Designing a minibinder against endopeptidase La

This site on endopeptidase La asks a binder to do several kinds of chemistry at once. It must satisfy the backbone of exposed strand edges, cover helical surfaces rich in small nonpolar side chains, and accommodate the lysines and arginines around them. Every structure and outcome here reflects a computed view of the interface, and none is a laboratory measurement.

The target sequence: METSLSRGKGNLTLTGNLGEVMKESAVIALEYLKAHASLLNLPETFAEKWNIHIHVPEGAIPKDGPSAGITMAVSIASAFTQRKVKKYVAMTGEITLRGKVLPVGGIKEKILAAKRAGIKVIVLSEHNRKDVEEIQEKYVKGLKFKYVSTIMDVLDHVLLQQKVANPRIIEFE

The starting binder, 75 residues long: DEELADEIVDILREEMAERYGLDEVDPDQALVGEVDEDGTVYLFALKPHPDTGELEFYIDEMPLDELLAEVERRR

Computed backbone of the complex, before any changes:
Amino acid sequence: METSLSRGKGNLTLTGNLGEVMKESAVIALEYLKAHASLLNLPETFAEKWNIHIHVPEGAIPKDGPSAGITMAVSIASAFTQRKVKKYVAMTGEITLRGKVLPVGGIKEKILAAKRAGIKVIVLSEHNRKDVEEIQEKYVKGLKFKYVSTIMDVLDHVLLQQKVANPRIIEFE
Amino acid sequence: DEELADEIVDILREEMAERYGLDEVDPDQALVGEVDEDGTVYLFALKPHPDTGELEFYIDEMPLDELLAEVERRR
Repeated sequence: METSLSRGKGNLTLTGNLGEVMKESAVIALEYLKAHASLLNLPETFAEKWNIHIHVPEGAIPKDGPSAGITMAVSIASAFTQRKVKKYVAMTGEITLRGKVLPVGGIKEKILAAKRAGIKVIVLSEHNRKDVEEIQEKYVKGLKFKYVSTIMDVLDHVLLQQKVANPRIIEFE
Repeated sequence: DEELADEIVDILREEMAERYGLDEVDPDQALVGEVDEDGTVYLFALKPHPDTGELEFYIDEMPLDELLAEVERRR
């Protein structure tokens, strides 16, 4: 069941059966983007006119919600800039309010699964480099790895300058 | 295989649209953010609310094995 919350306040509204860790990741992503709006050519008040609603289906209980932190940041940034996101990229990483991308576990399994899904580029923390280097080359052949330390590193790589095909006009004032 | 990744995204976009009652999920604003260690594939997408015009994010997921099986059925 979706629940609509207050509108017009410019706040992040989280609805559905969203796990507590994933809720925290969404809040952190939004707060980081607010604090760094100028780097995206957005006014610092960009989120004040818009409510953001995040909907998660009942059966999508997150098992490791923190690893989706950079993905949420990218998704929100794409929405407000109306810029395309690079295709064939998977990303994983926990984020902090200071914009750091922290390493996550399960890297070998995540890389193998991403390769099976046809992914070509994997974005992950520079501190996960050692985990990738422990994988036999035959299993990572054909993949490129983009090691990042900050959320802006991620955005610089995956958020294209090209606008989406039918951009929505986002008014900030 | 870039065709495979596109097929997977198409399946996830269709699943998301059906689950949330949407007319469509824009492929330019839908992204596969993560493939989890147990093989769950996550799709994140934006769709403006049809009545208010406010920005709404949708998250959906599907196990990779189910996605691959559906790709085979469509081929």

In the starting model, the binder's third strand pairs with the backbone of target His53 and His55, while its first strand reaches target Met91. The binder's two helices converge near target Ala117.

1. The predicted consequence of Tyr20Phe with Leu68Tyr is much weaker binding. In the first helix, binder Tyr20 rests against target His55 and hydrogen-bonds to its backbone; in the second, Leu68 only grazes target Arg116. The variant removes a hydroxyl at one site and adds bulk at the other, but it cannot be placed reliably, and the two effects cannot be separated.

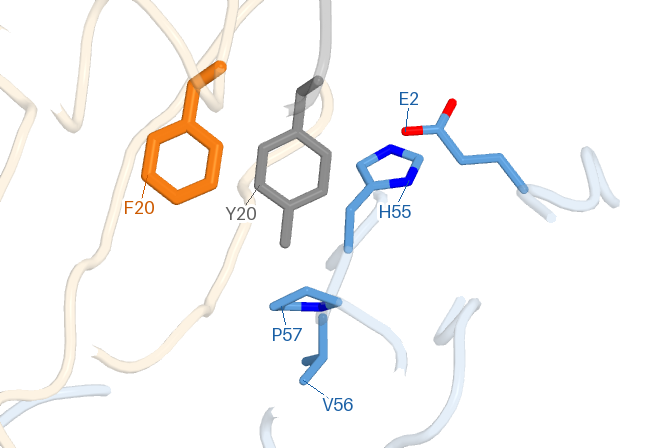
Tyr20Phe, laid onto the earlier design's pose, with the old side chain gray, the new one orange, and target Glu2, His55, Val56 and Pro57 blue. In every panel, a dashed line is a polar contact in that particular model; the text counts only contacts that most of the models share.

2. If the binder is given Leu64Phe, it is expected to bind far worse than the starting design. Leu64, in the second helix, sits against target Ala113, Arg116 and Ala117. With phenylalanine, no trustworthy arrangement emerges. A rigid ring may simply be too large for this alanine-lined surface.

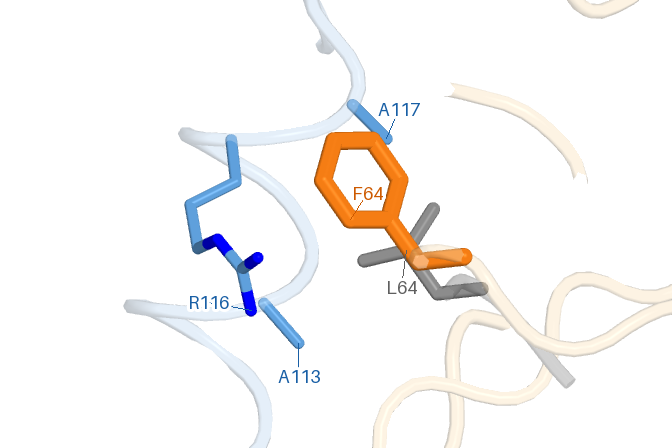
Leu64Phe beside target Ala113, Arg116 and Ala117.

3. According to the prediction, Val35Glu with Glu54Asp makes the binder much worse at holding the target. First-strand Val35 covers target Ala113 and Ala114, and third-strand Glu54 hydrogen-bonds to target Asn51 and His53. Putting a charge against methyl groups could be costly, as could shortening a hydrogen-bonding side chain, but the variant's placement is too uncertain to tell.

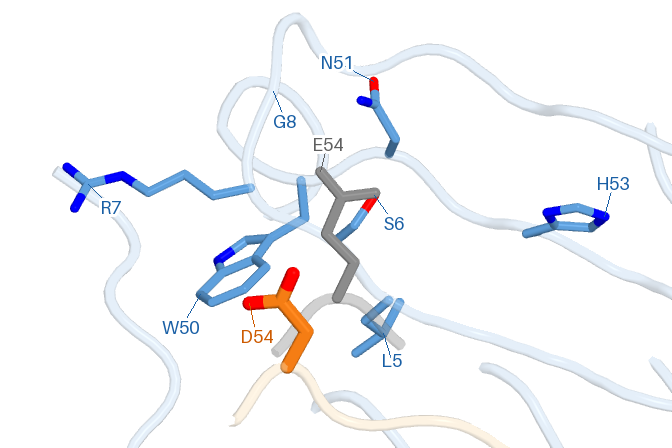
Glu54Asp among target residues including Arg7, Asn51 and His53.

4. What Asp6Thr and Tyr20Val do to modelled binding is weaken it greatly. Both lie in the first helix, where Asp6 forms a salt bridge with target Lys87 and a hydrogen bond with target Tyr88. Threonine lacks the charge, and valine lacks tyrosine's reach toward target His55. Either loss might explain why no dependable complex is found.

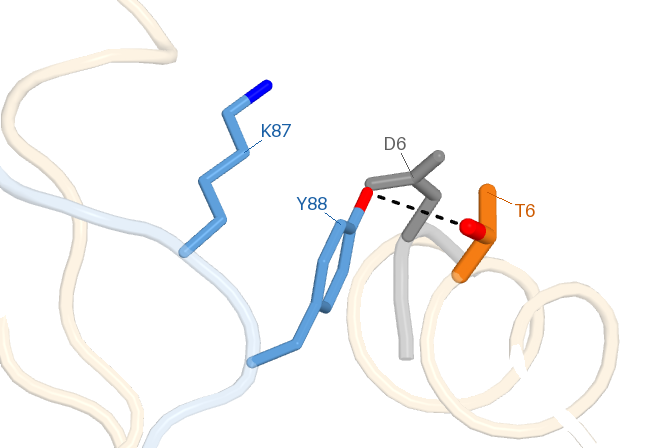
Asp6Thr beside target Lys87 and Tyr88.

5. Leu31Ile with Phe44Tyr is predicted to render the binder more potent at binding than the starting design. On the first strand, Ile31 keeps leucine's contacts with target Ser75 and Val85. On the second, Tyr44 still meets target Thr71 but leaves Met72. Binder Gly33 also loses its hydrogen bond to target Thr71, so the contacts do not explain the gain. Both substitutions are carried forward.

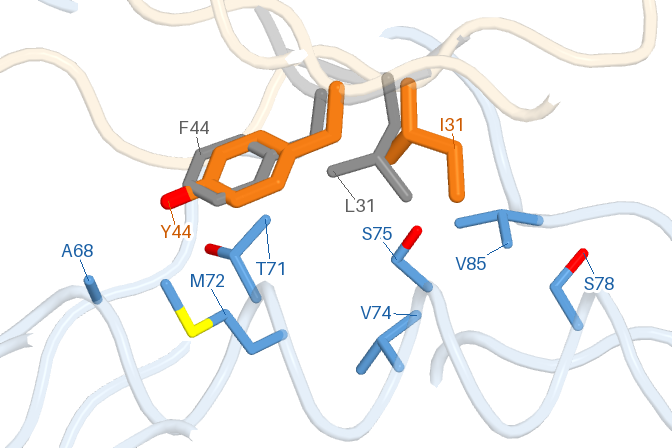
Leu31Ile and Phe44Tyr near target Thr71, Met72, Ser75 and Val85.

6. Carrying Gly33Ser and Tyr44Phe, the binder is expected to be weaker than the best design so far. Phe44 regains target Met72, but first-strand Ser33 loses glycine's backbone hydrogen bond to target Met91, and neighbouring Glu34 lets go of target Thr92. Perhaps a side chain at position 33 prevents the backbones from approaching closely, although the reversion at 44 may also contribute.

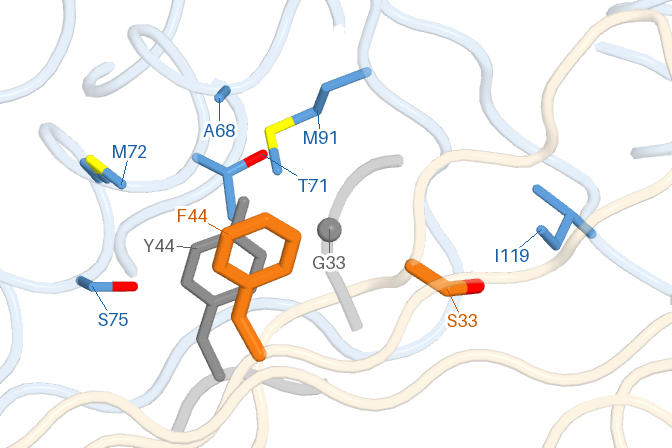
Gly33Ser and Tyr44Phe near target Thr71, Met72 and Met91.

7. The computed consequence of Gln29Arg is stronger binding. Gln29, in a binder loop, only brushes target Gln82 and Val164, whereas arginine settles against Val164. Its longer aliphatic stem plausibly supplies the extra packing. Arg29 joins Ile31 and Tyr44 in the best design so far.

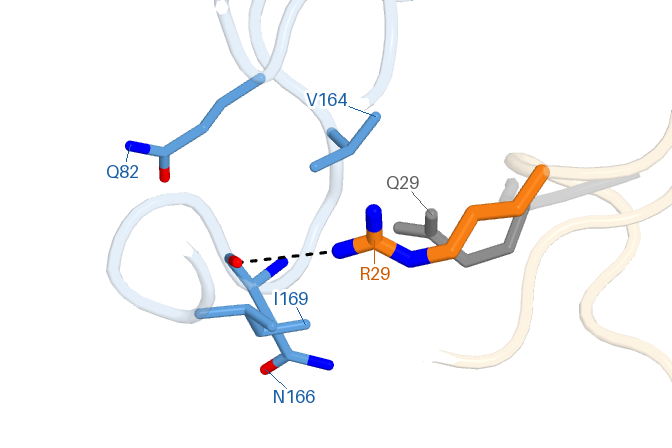
Gln29Arg with target Gln82, Val164, Asn166 and Ile169.

8. Given Asp60Gln, the binder is predicted to bind worse. Third-strand Asp60 makes only glancing contact with target Pro57, and glutamine finds no consistent partner. Elsewhere, binder Arg19 leaves Pro57 and Tyr20 loses its hydrogen bond to target His55, though other contacts appear. The cost may be indirect, with the aspartate helping to position the first helix.

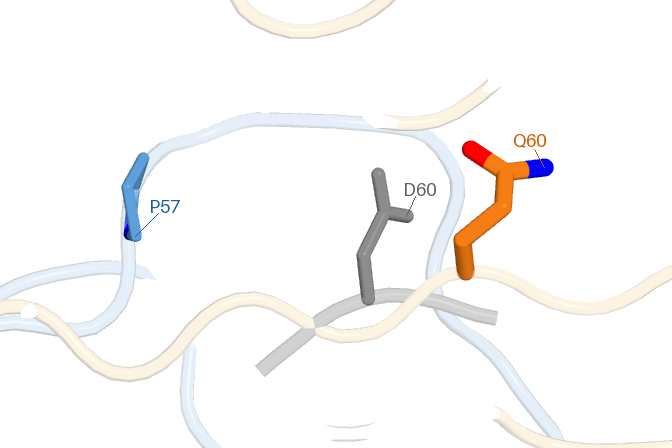
Asp60Gln beside target Pro57.

9. In the prediction, Arg19Ala with Thr40Gln leaves the binder far worse at holding the target. First-helix Arg19 lies against target Pro57 and hydrogen-bonds to the backbone of target Glu58; alanine does neither. Second-strand Gln40 loses threonine's faint contact with target Lys63. The truncation at 19 looks the likelier cause, but it is not isolated.

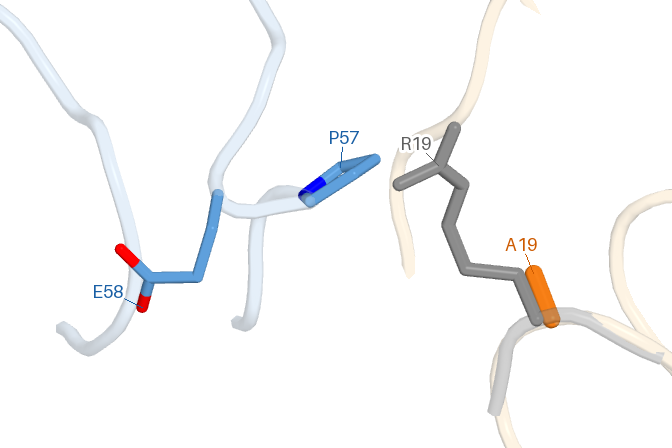
Arg19Ala beside target Pro57 and Glu58.

10. What Tyr20Phe alone does to predicted binding is weaken it. The ring stays against target His55 and Pro57 and adds Val56, but the hydrogen bond to the His55 backbone disappears with the hydroxyl. In this sequence background, the added packing apparently fails to repay that loss.

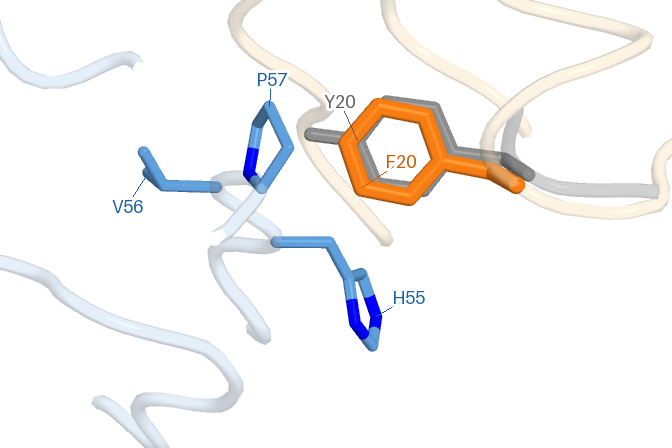
Tyr20Phe with target His55, Val56 and Pro57.

11. Glu54Met with Leu64Gln is expected to render the binder much less potent at binding than the best design so far. Met54 leans on target His53, which Glu54 only skims in that design. Gln64 hydrogen-bonds to the backbone of target Ala117 but gives up Ala113, and binder Glu2, Leu4 and Ala5 all lose contacts. A polar amide may unsettle the spot where the helices converge, though Met54 could share the blame.

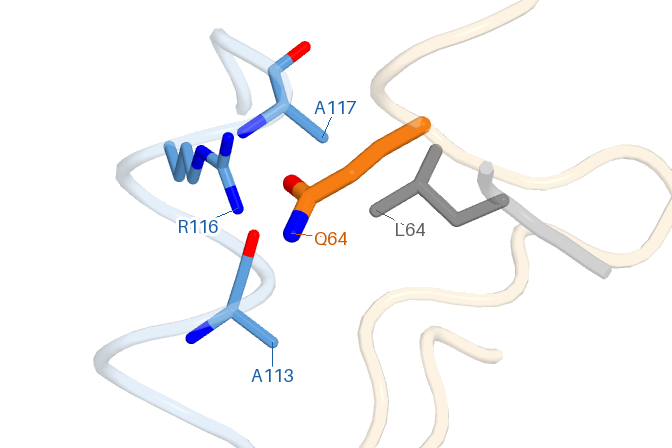
Leu64Gln with target Ala113, Arg116 and Ala117.

12. Carrying Leu68Tyr alone, the binder is modelled as far weaker than the best design so far. Unlike leucine, tyrosine engages target Arg116, lying against it and hydrogen-bonding to its backbone. However, binder Leu4 loses target Ala117 and binder Leu64 loses target Ala113. The larger ring seems to win its own contacts at the expense of more valuable nonpolar packing.

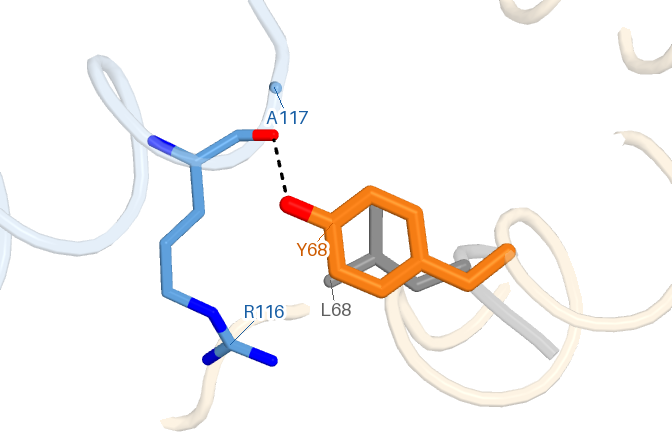
Leu68Tyr beside target Arg116 and Ala117.

13. The predicted consequence of Asp38Asn is greatly weakened binding. This loop aspartate forms a salt bridge with target Lys63, while the similarly sized but neutral asparagine holds no lasting contact. The binder shifts, with Arg19 leaving target Pro57 and its Glu56 approaching the like-charged target Glu2. The charge at 38 probably helps set the binder's orientation.

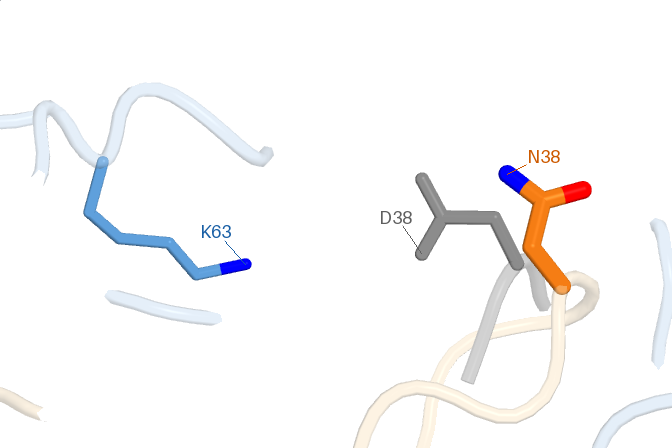
Asp38Asn beside target Lys63.

14. If the binder is given Arg19Glu and Tyr20Phe, it is expected to bind better. Glu19 keeps target Pro57 but loses arginine's hydrogen bond to Glu58, Phe20 covers target His55, Val56 and Pro57, and binder Glu54 gains a hydrogen bond to target Asn51. Only Glu19 distinguishes this from variant 10, so it earns the credit when Phe20 is present. Its own contacts do not reveal why. Both substitutions are kept.

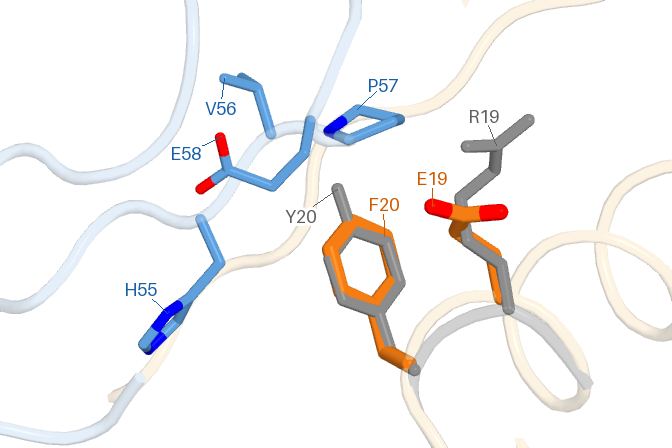
Arg19Glu and Tyr20Phe with target His55, Val56, Pro57 and Glu58.

15. According to the prediction, Asp6Glu makes the binder worse at holding the target. Glu6 still touches target Tyr88, but loses both the hydrogen bond to it and the salt bridge with target Lys87. Since the charge is unchanged, the extra methylene presumably carries the carboxylate out of position.

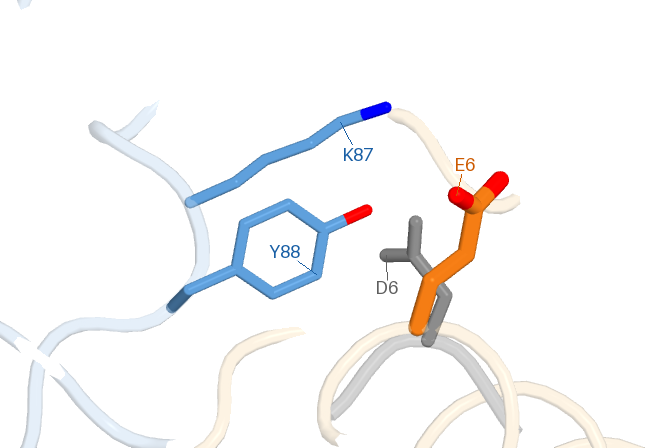
Asp6Glu beside target Lys87 and Tyr88.

The best design overall is variant 14, which carries Arg19Glu, Tyr20Phe, Gln29Arg, Leu31Ile and Phe44Tyr. It is predicted to bind far better than the start, through a confidently modelled interface.

Its sequence: DEELADEIVDILREEMAEEFGLDEVDPDRAIVGEVDEDGTVYLYALKPHPDTGELEFYIDEMPLDELLAEVERRR

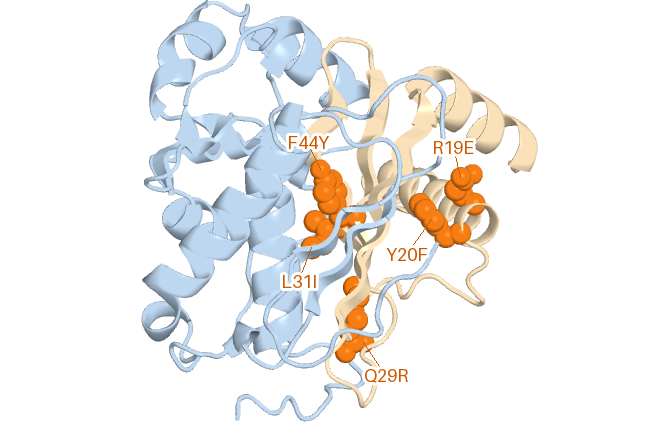
The final complex, with the target pale blue, the binder pale orange, and side chains that differ from the start as orange spheres.

For this target, the predictions favour a binder strand paired with target Asn51, His53 and His55, with hydrophobic side chains at binder positions 55, 57 and 59, although no variant tests those three. They favour compact aliphatic residues, binder Leu64 and probably Val35, against the helix bearing target Ala113 and Ala117. Glycine at 33 appears to allow backbone pairing with target Met91. Binder Arg29 helps alone, Ile31 and Tyr44 help as a pair, and Phe20 is favoured only alongside Glu19.

Among the binder's acidic residues, aspartate is preferred at 6, facing target Lys87 and Tyr88, and at 38, even though its salt bridge with target Lys63 is absent from the final model. The predictions argue against lengthening Asp6, neutralising Asp38 or Asp60, and placing aromatic bulk at 64 or 68, where a new contact can come at the cost of the packing already in place.